# Editing an antibody Fv against UPF0235 protein A2W00_00375

The target is UPF0235 protein A2W00_00375 from unclassified Candidatus Eisenbacteria.

Target sequence: MSARIAVRVHPGARRAGLQGWRDDGALRIAVAAPPEGGRANRALLELLSDVLGVRRSALTLVRGASARDKVVDVRGLEAAELRRRIAVALREQEGGASD

Starting antibody, numbered sequentially along each chain: VH: EVQLLESGPGLVKPSQTLSLTCTVSGGSIDSGTALWSWIRQHPGKGLEWIGYISYSGSTNYNPSLKSRVAMSVDTSKNQFSLTLSSVTAADTAVYYCARALSLFRRFPIWGQGTLVTVSS VL: DIQMTQSPSSLSASVGDRVTIACRASQSIRNRLNWYQQKPGKAPKLLIYAAELLQSGVPSRFSGSGSGTDFTLTISSVRPEDFATYFCQQGYSRHLTFGQGTKVDIK

This is the structural model for those sequences.
């Protein structure tokens, strides 16, 4: 099983993290990596792997390799569970975990 | 997938400095979400978090060990390291390196562990 | 520091039993509680994070619940490979701490 998620990526950010949902349903994501050399894409997939609790190999960038708007395929999660894990991660960021 | 392997001497004499290195393979140490961590386990006992370091060198140490602990990262070698000074027999333990994730600060990836014995 | 206390310290179970392990934090840690399994001679393995989220590759017979100070790990039907020691760990404070462990032995 798999699910897809639309994301809007902000490379070169001071701090990596989730920035919430856009009105169009895309998830806003900041990465510290610069955009060139595929670095922002690698940082994006690593962040999503961490947030969703899946192996990096379960993630495939299927659209938008050179664009800010991207689509990522996630193997091993159904769409509802994917969205639930995003919601949990967003609440954790709002809860102010110190580090 | 990321894999971790501890290396260093298995025997250290009292009052010396314990030094360990963790080699990261299958991924890059310069992850913005990773906290490169050391955790130890005394014989027959539970787990004690020692500290972690980000790829940029920012550290967070266990307060009970802070005066004796230093960590470093070498991004060119894809390695991070632990030193623990002035060791005693109480520092005998299995030492694990681990990748913590900054979200929820969980440890999904661990090295195999290396036993360090502090003995004369 | 946040003290994490597990109960029981050990238990015996037969294959097929439902096993429940408790973890209590000395102050609220919200949902920032993680569970690990450790077999002799091996590194710990992450099972559950954020109190209830199953790590990839962990069997669905494992589940977690709780928030605040009281947390539970449940194995719905114990299998032979589940005989191990289980640790909880809080990820809330700057000083990360583990529970003392719960050993699950075969009857």

Every structure and effect on binding here is computed from a model's assessment of the interface, not measured.

## Design 1: heavy-chain Asn60→Tyr, light-chain Gln55→Thr

Heavy-chain Asn60 has no lasting target contact, and light-chain Gln55 only grazes target Gly53. What do tyrosine and threonine change?

Result: Both edits together are predicted to be tolerated, and the starting antibody remains the working design. Neither new residue engages the target more than its predecessor.

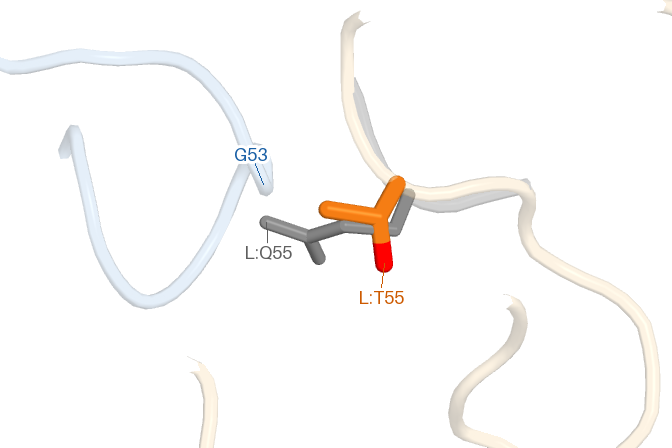
Light-chain Gln55→Thr beside target Gly53, with the old side chain gray, the new one orange and the target blue. Only one of the repeated predictions is pictured each time, with dashes for its possible hydrogen bonds; the text follows the consensus of the predictions, so the two can differ.

## Design 2: heavy-chain Thr33→Ile

In CDR-H1, Thr33 rests against target Leu47 and hydrogen-bonds to Asp50. What happens when isoleucine removes its hydroxyl?

Result: Expected affinity is about the same, and threonine stays. Isoleucine lies against target Glu46, Leu47 and Asp50, so added packing may offset the lost bond.

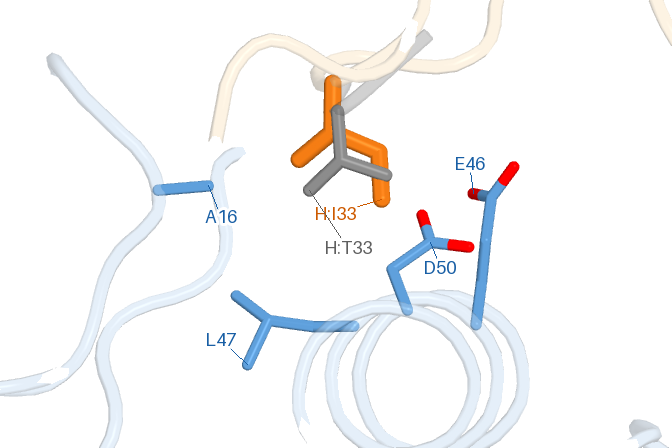
Heavy-chain Thr33→Ile with target Glu46, Leu47 and Asp50.

## Design 3: heavy-chain Ser31→Asn, light-chain Glu52→Gln

Heavy-chain Ser31 hydrogen-bonds to target Glu46, while light-chain Glu52 forms a salt bridge with target Arg84. How do two neutral amides compare?

Result: The design underperforms in silico and is dropped. Asparagine keeps the hydrogen bond, but glutamine hardly reaches Arg84. The lost charge pair is the likelier cause, though neither edit is tested alone.

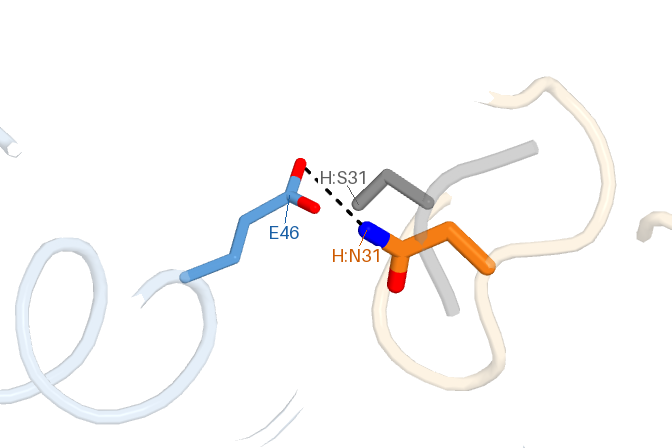
Heavy-chain Ser31→Asn beside target Glu46.

## Design 4: heavy-chain Arg106→Leu, light-chain Arg32→Tyr

Heavy-chain Arg106 hydrogen-bonds to the backbone of target Asp50. Light-chain Arg32 touches target Ala97 and holds Glu92 through packing, a salt bridge and a backbone hydrogen bond. What follows from making both uncharged?

Result: The pair is expected to reduce affinity, so the arginines stay. Leucine loses contact, while tyrosine keeps the packing and bonds to the backbone of target Gly96. That probably cannot replace the arginines' polar links.

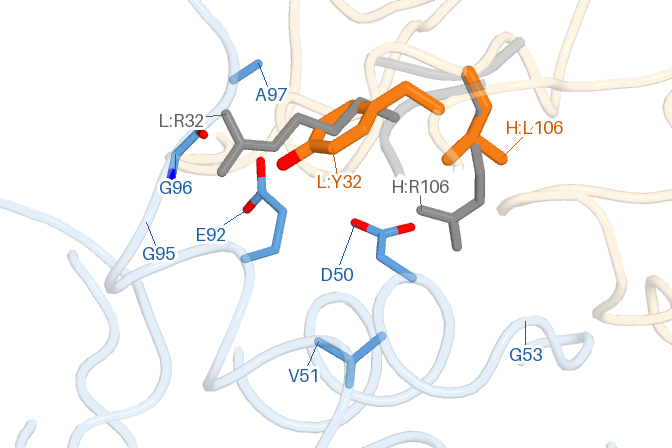
Light-chain Arg32→Tyr and heavy-chain Arg106→Leu with target Asp50, Glu92, Gly96 and Ala97.

## Design 5: heavy-chain Tyr52→Thr

Tyr52, in CDR-H2, makes no persistent target contact. Does trading its ring for threonine matter?

Result: By the model, binding is about as likely as before, and the edit is set aside. Threonine also stays clear of the target, which probably explains the indifference.

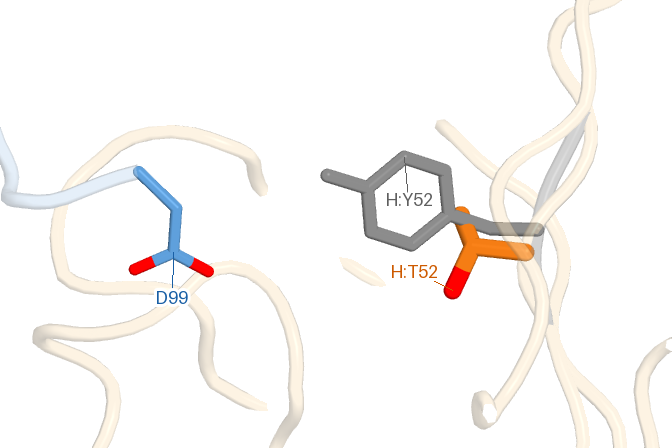
Heavy-chain Tyr52→Thr with target Asp99.

## Design 6: light-chain Leu53→Gln

Leu53, in CDR-L2, nestles against target Arg85 and Val88. How does a polar side chain of similar size fare?

Result: The edit is predicted to be severely damaging and is discarded. The antibody can no longer be placed reliably, so new contacts are unknown. Valine and the carbon stem of arginine plausibly prefer a nonpolar neighbor.

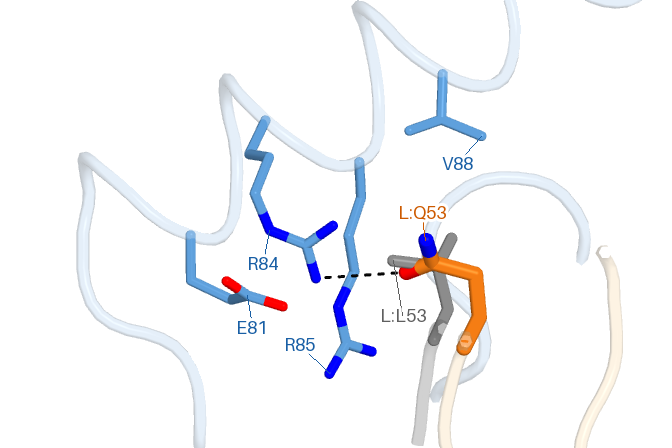
Light-chain Leu53→Gln with target Arg85 and Val88.

## Design 7: light-chain Ser56→Arg

Also in CDR-L2, Ser56 touches target Val54 and shares a backbone-to-backbone hydrogen bond with Gly53. What does a long, charged arginine do here?

Result: The design is far less likely to bind, by the model, and serine stays. No dependable arrangement emerges. Arginine may crowd this close backbone approach or be repelled by target Arg55.

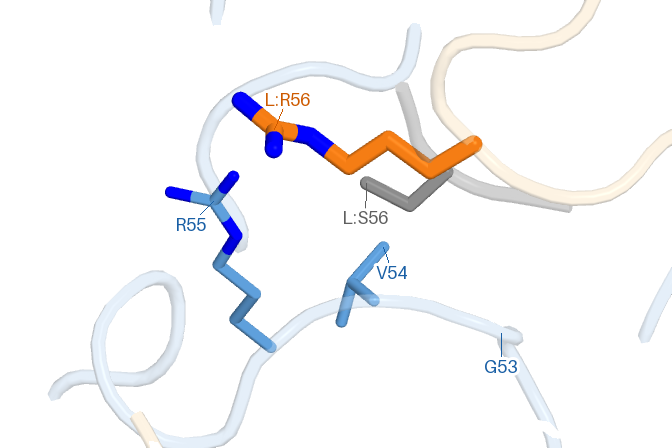
Light-chain Ser56→Arg with target Gly53, Val54 and Arg55.

## Design 8: heavy-chain Tyr52→Ser, light-chain Leu54→Ile

Heavy-chain Tyr52 sits off the interface, and light-chain Leu54 hydrogen-bonds through its backbone to target Arg85. What comes of shrinking one and reshaping the other?

Result: The design performs comparably in silico and is not adopted. Serine makes no contact, and isoleucine keeps the bond, presumably because it involves no antibody side chain. Some CDR-H3 packing disappears without evident cost.

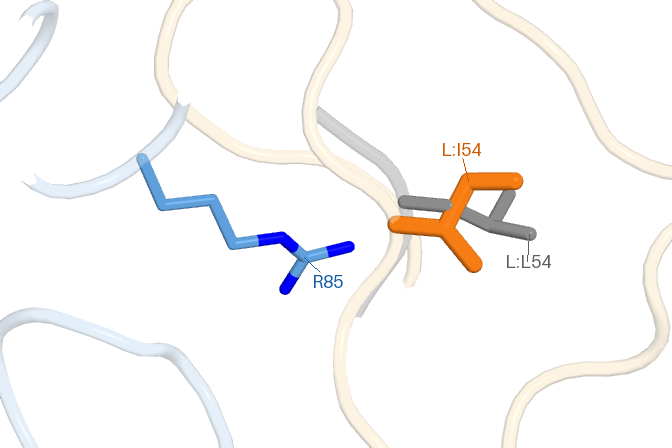
Light-chain Leu54→Ile beside target Arg85.

## Design 9: heavy-chain Ser31→Ala, light-chain Ser56→Asn

Heavy-chain Ser31 bonds to target Glu46, and light-chain Ser56 meets target Gly53 and Val54. How do alanine and asparagine serve in their places?

Result: The edits are predicted to destabilize the complex and are dropped. Asparagine preserves its position's contacts, whereas alanine cannot bond to Glu46. This suggests, without isolating it, that the missing hydroxyl is responsible.

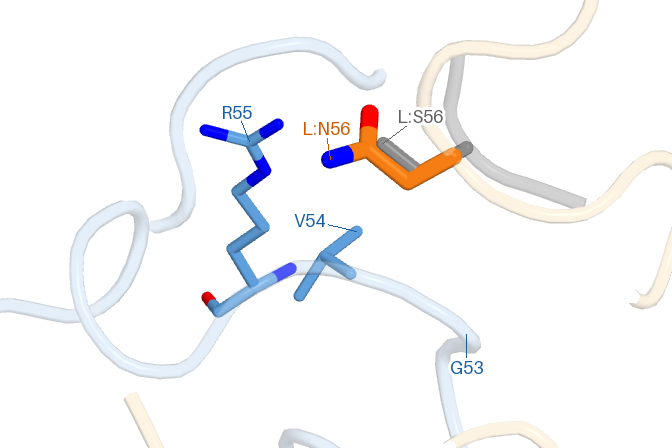
Light-chain Ser56→Asn with target Gly53, Val54 and Arg55.

## Design 10: light-chain Asn31→Ile

Asn31, in CDR-L1, merely brushes target Val88. What does a branched hydrophobic residue bring?

Result: Isoleucine is expected to enhance affinity and enters the working design. It leans against target Glu92, which gains a salt bridge from light-chain Arg30. These gains seem to outweigh losing other packing on Glu92 and the bridge from heavy-chain Arg99 to target Glu46.

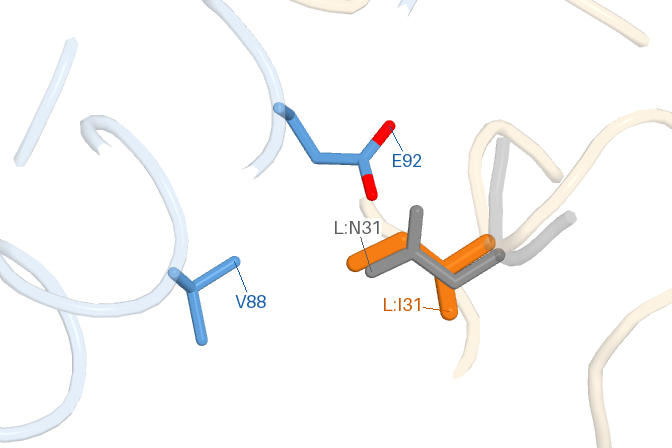
Light-chain Asn31→Ile with target Val88 and Glu92.

## Design 11: heavy-chain Asp30→Pro, light-chain Tyr92→Phe

Heavy-chain Asp30 skims target Arg42, and light-chain Tyr92 lies against target Ala97. What if the first becomes rigid proline and the second loses its hydroxyl?

Result: Predicted binding is essentially unchanged, and neither edit is kept. Proline makes no lasting contact. Phenylalanine still meets Ala97, suggesting that the ring suffices.

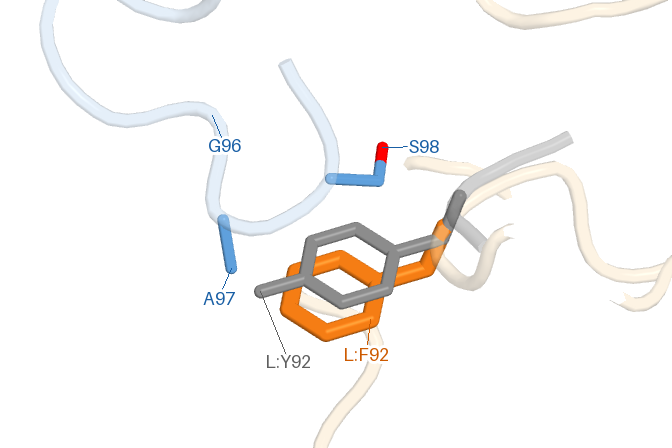
Light-chain Tyr92→Phe with target Gly96, Ala97 and Ser98.

## Design 12: light-chain Leu53→Gln and Arg94→Lys

Leu53 now rests on target Arg85, while Arg94, in CDR-L3, grazes target Ser98 and Asp99. How do glutamine and lysine fare together?

Result: They underperform the working design in silico and are rejected. Lysine settles against Asp99, but glutamine scarcely meets target Arg85 and Val88. Given Design 6, losing leucine is the probable cause.

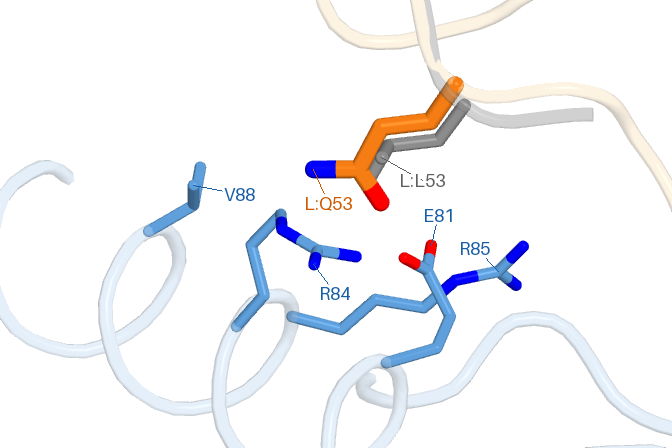
Light-chain Leu53→Gln with target Arg84, Arg85 and Val88.

## Design 13: heavy-chain Leu101→Thr and Leu103→Ile

In CDR-H3, Leu101 contacts target Asp50, and Leu103 contacts target Val51 and Ala89. What do two beta-branched replacements do?

Result: The pair is predicted to be advantageous and is carried forward. Threonine stays against Asp50, isoleucine shifts to target Gln93, and heavy-chain Phe104 gains contact with Ala89. A small polar residue may suit the aspartate better, but the credit cannot be divided.

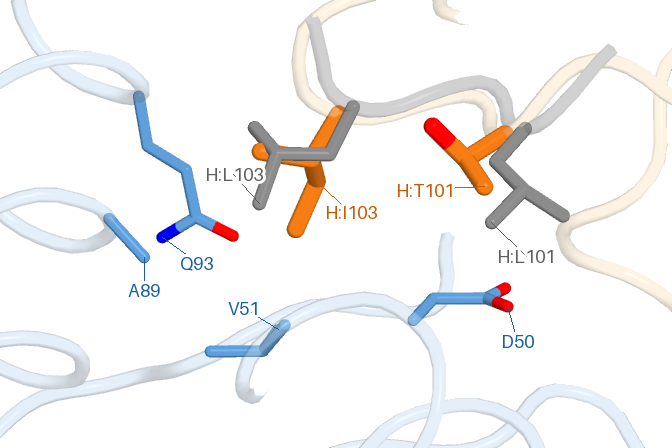
Heavy-chain Leu101→Thr and Leu103→Ile with target Asp50, Val51, Ala89 and Gln93.

## Design 14: heavy-chain Arg99→Val, light-chain Tyr49→Ser

Heavy-chain Arg99 forms a salt bridge with target Asp50. Light-chain Tyr49, a framework residue, hydrogen-bonds to target Arg85 and the backbone from Val51 to Gly53. What happens with shorter side chains?

Result: By the model, the design is less likely to bind, and it is abandoned. Neither replacement keeps contact. New bonds from heavy-chain Thr101 and Ile103 to Asp50 apparently fail to compensate.

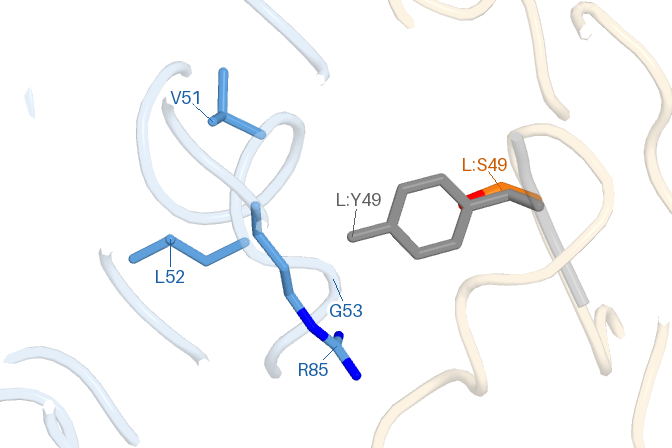
Light-chain Tyr49→Ser with target Val51, Leu52, Gly53 and Arg85.

## Design 15: light-chain Gln55→Tyr

Gln55 now sits against target Gly53. Does an aromatic ring make a difference?

Result: Tyrosine is predicted to be tolerated, but glutamine stays. The ring meets the same glycine, so its extra surface seems to go unused.

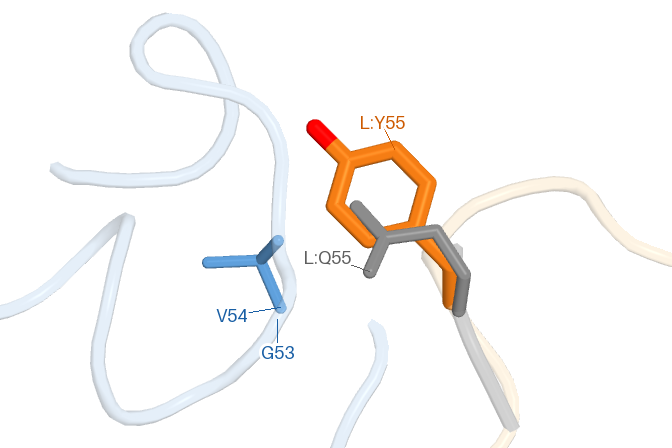
Light-chain Gln55→Tyr with target Gly53 and Val54.

## Design 16: heavy-chain Ala100→Leu and Ser102→Lys

Neither of these CDR-H3 residues touches the target consistently. What comes of enlarging both?

Result: The edits are predicted to stabilize the complex and join the working design. Neither new residue holds the target, so direct contacts do not explain the gain. Heavy-chain Thr33 moves from target Leu47 to Ala43 and Glu46, hinting at an indirect change in loop shape.

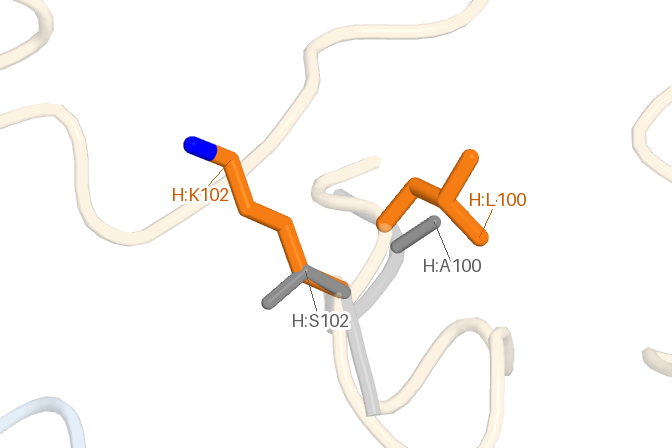
Heavy-chain Ala100→Leu and Ser102→Lys, with no target residue near enough to draw.

## The final design

Design 16 is the overall best and far outperforms the start in silico, with a confidently predicted interface. It carries light-chain Asn31→Ile and heavy-chain Ala100→Leu, Leu101→Thr, Ser102→Lys and Leu103→Ile.

Final sequence: VH: EVQLLESGPGLVKPSQTLSLTCTVSGGSIDSGTALWSWIRQHPGKGLEWIGYISYSGSTNYNPSLKSRVAMSVDTSKNQFSLTLSSVTAADTAVYYCARLTKIFRRFPIWGQGTLVTVSS VL: DIQMTQSPSSLSASVGDRVTIACRASQSIRIRLNWYQQKPGKAPKLLIYAAELLQSGVPSRFSGSGSGTDFTLTISSVRPEDFATYFCQQGYSRHLTFGQGTKVDIK

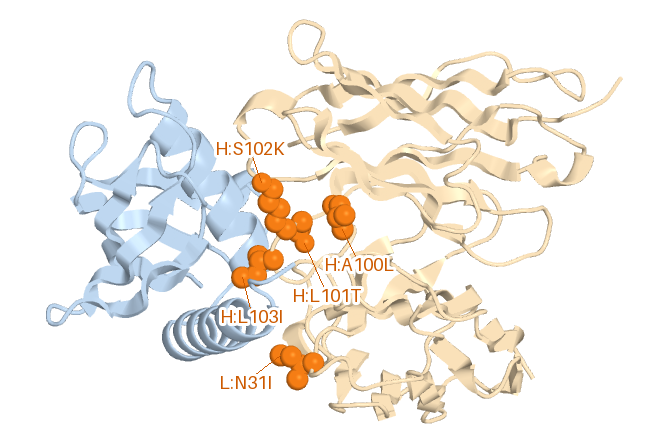
The final complex, with the target pale blue, the antibody pale orange and the changed side chains as orange spheres.

## What does this target want from a binder?

The predictions favor positive charges and hydrogen-bond donors facing the target's acidic helical residues: heavy-chain Ser31 at Glu46, heavy-chain Arg99 and Arg106 at Asp50, and light-chain Arg30 and Arg32 at Glu92. Target Arg84 appears to prefer an acidic partner, light-chain Glu52.

They also favor nonpolar packing from light-chain Ile31 on target Glu92 and light-chain Leu53 on target Arg85. The target loop around Gly53 suits light-chain Tyr49 and a small residue at light-chain 56. In CDR-H3, Thr101 with Ile103 and Leu100 with Lys102 are supported only as pairs.

The clearest things to avoid are glutamine at light-chain 53 and arginine at light-chain 56. Paired edits also caution against stripping out the salt bridges and hydrogen bonds above. Heavy-chain 52 and 60 and light-chain 55 accept the substitutions tried, with no predicted gain.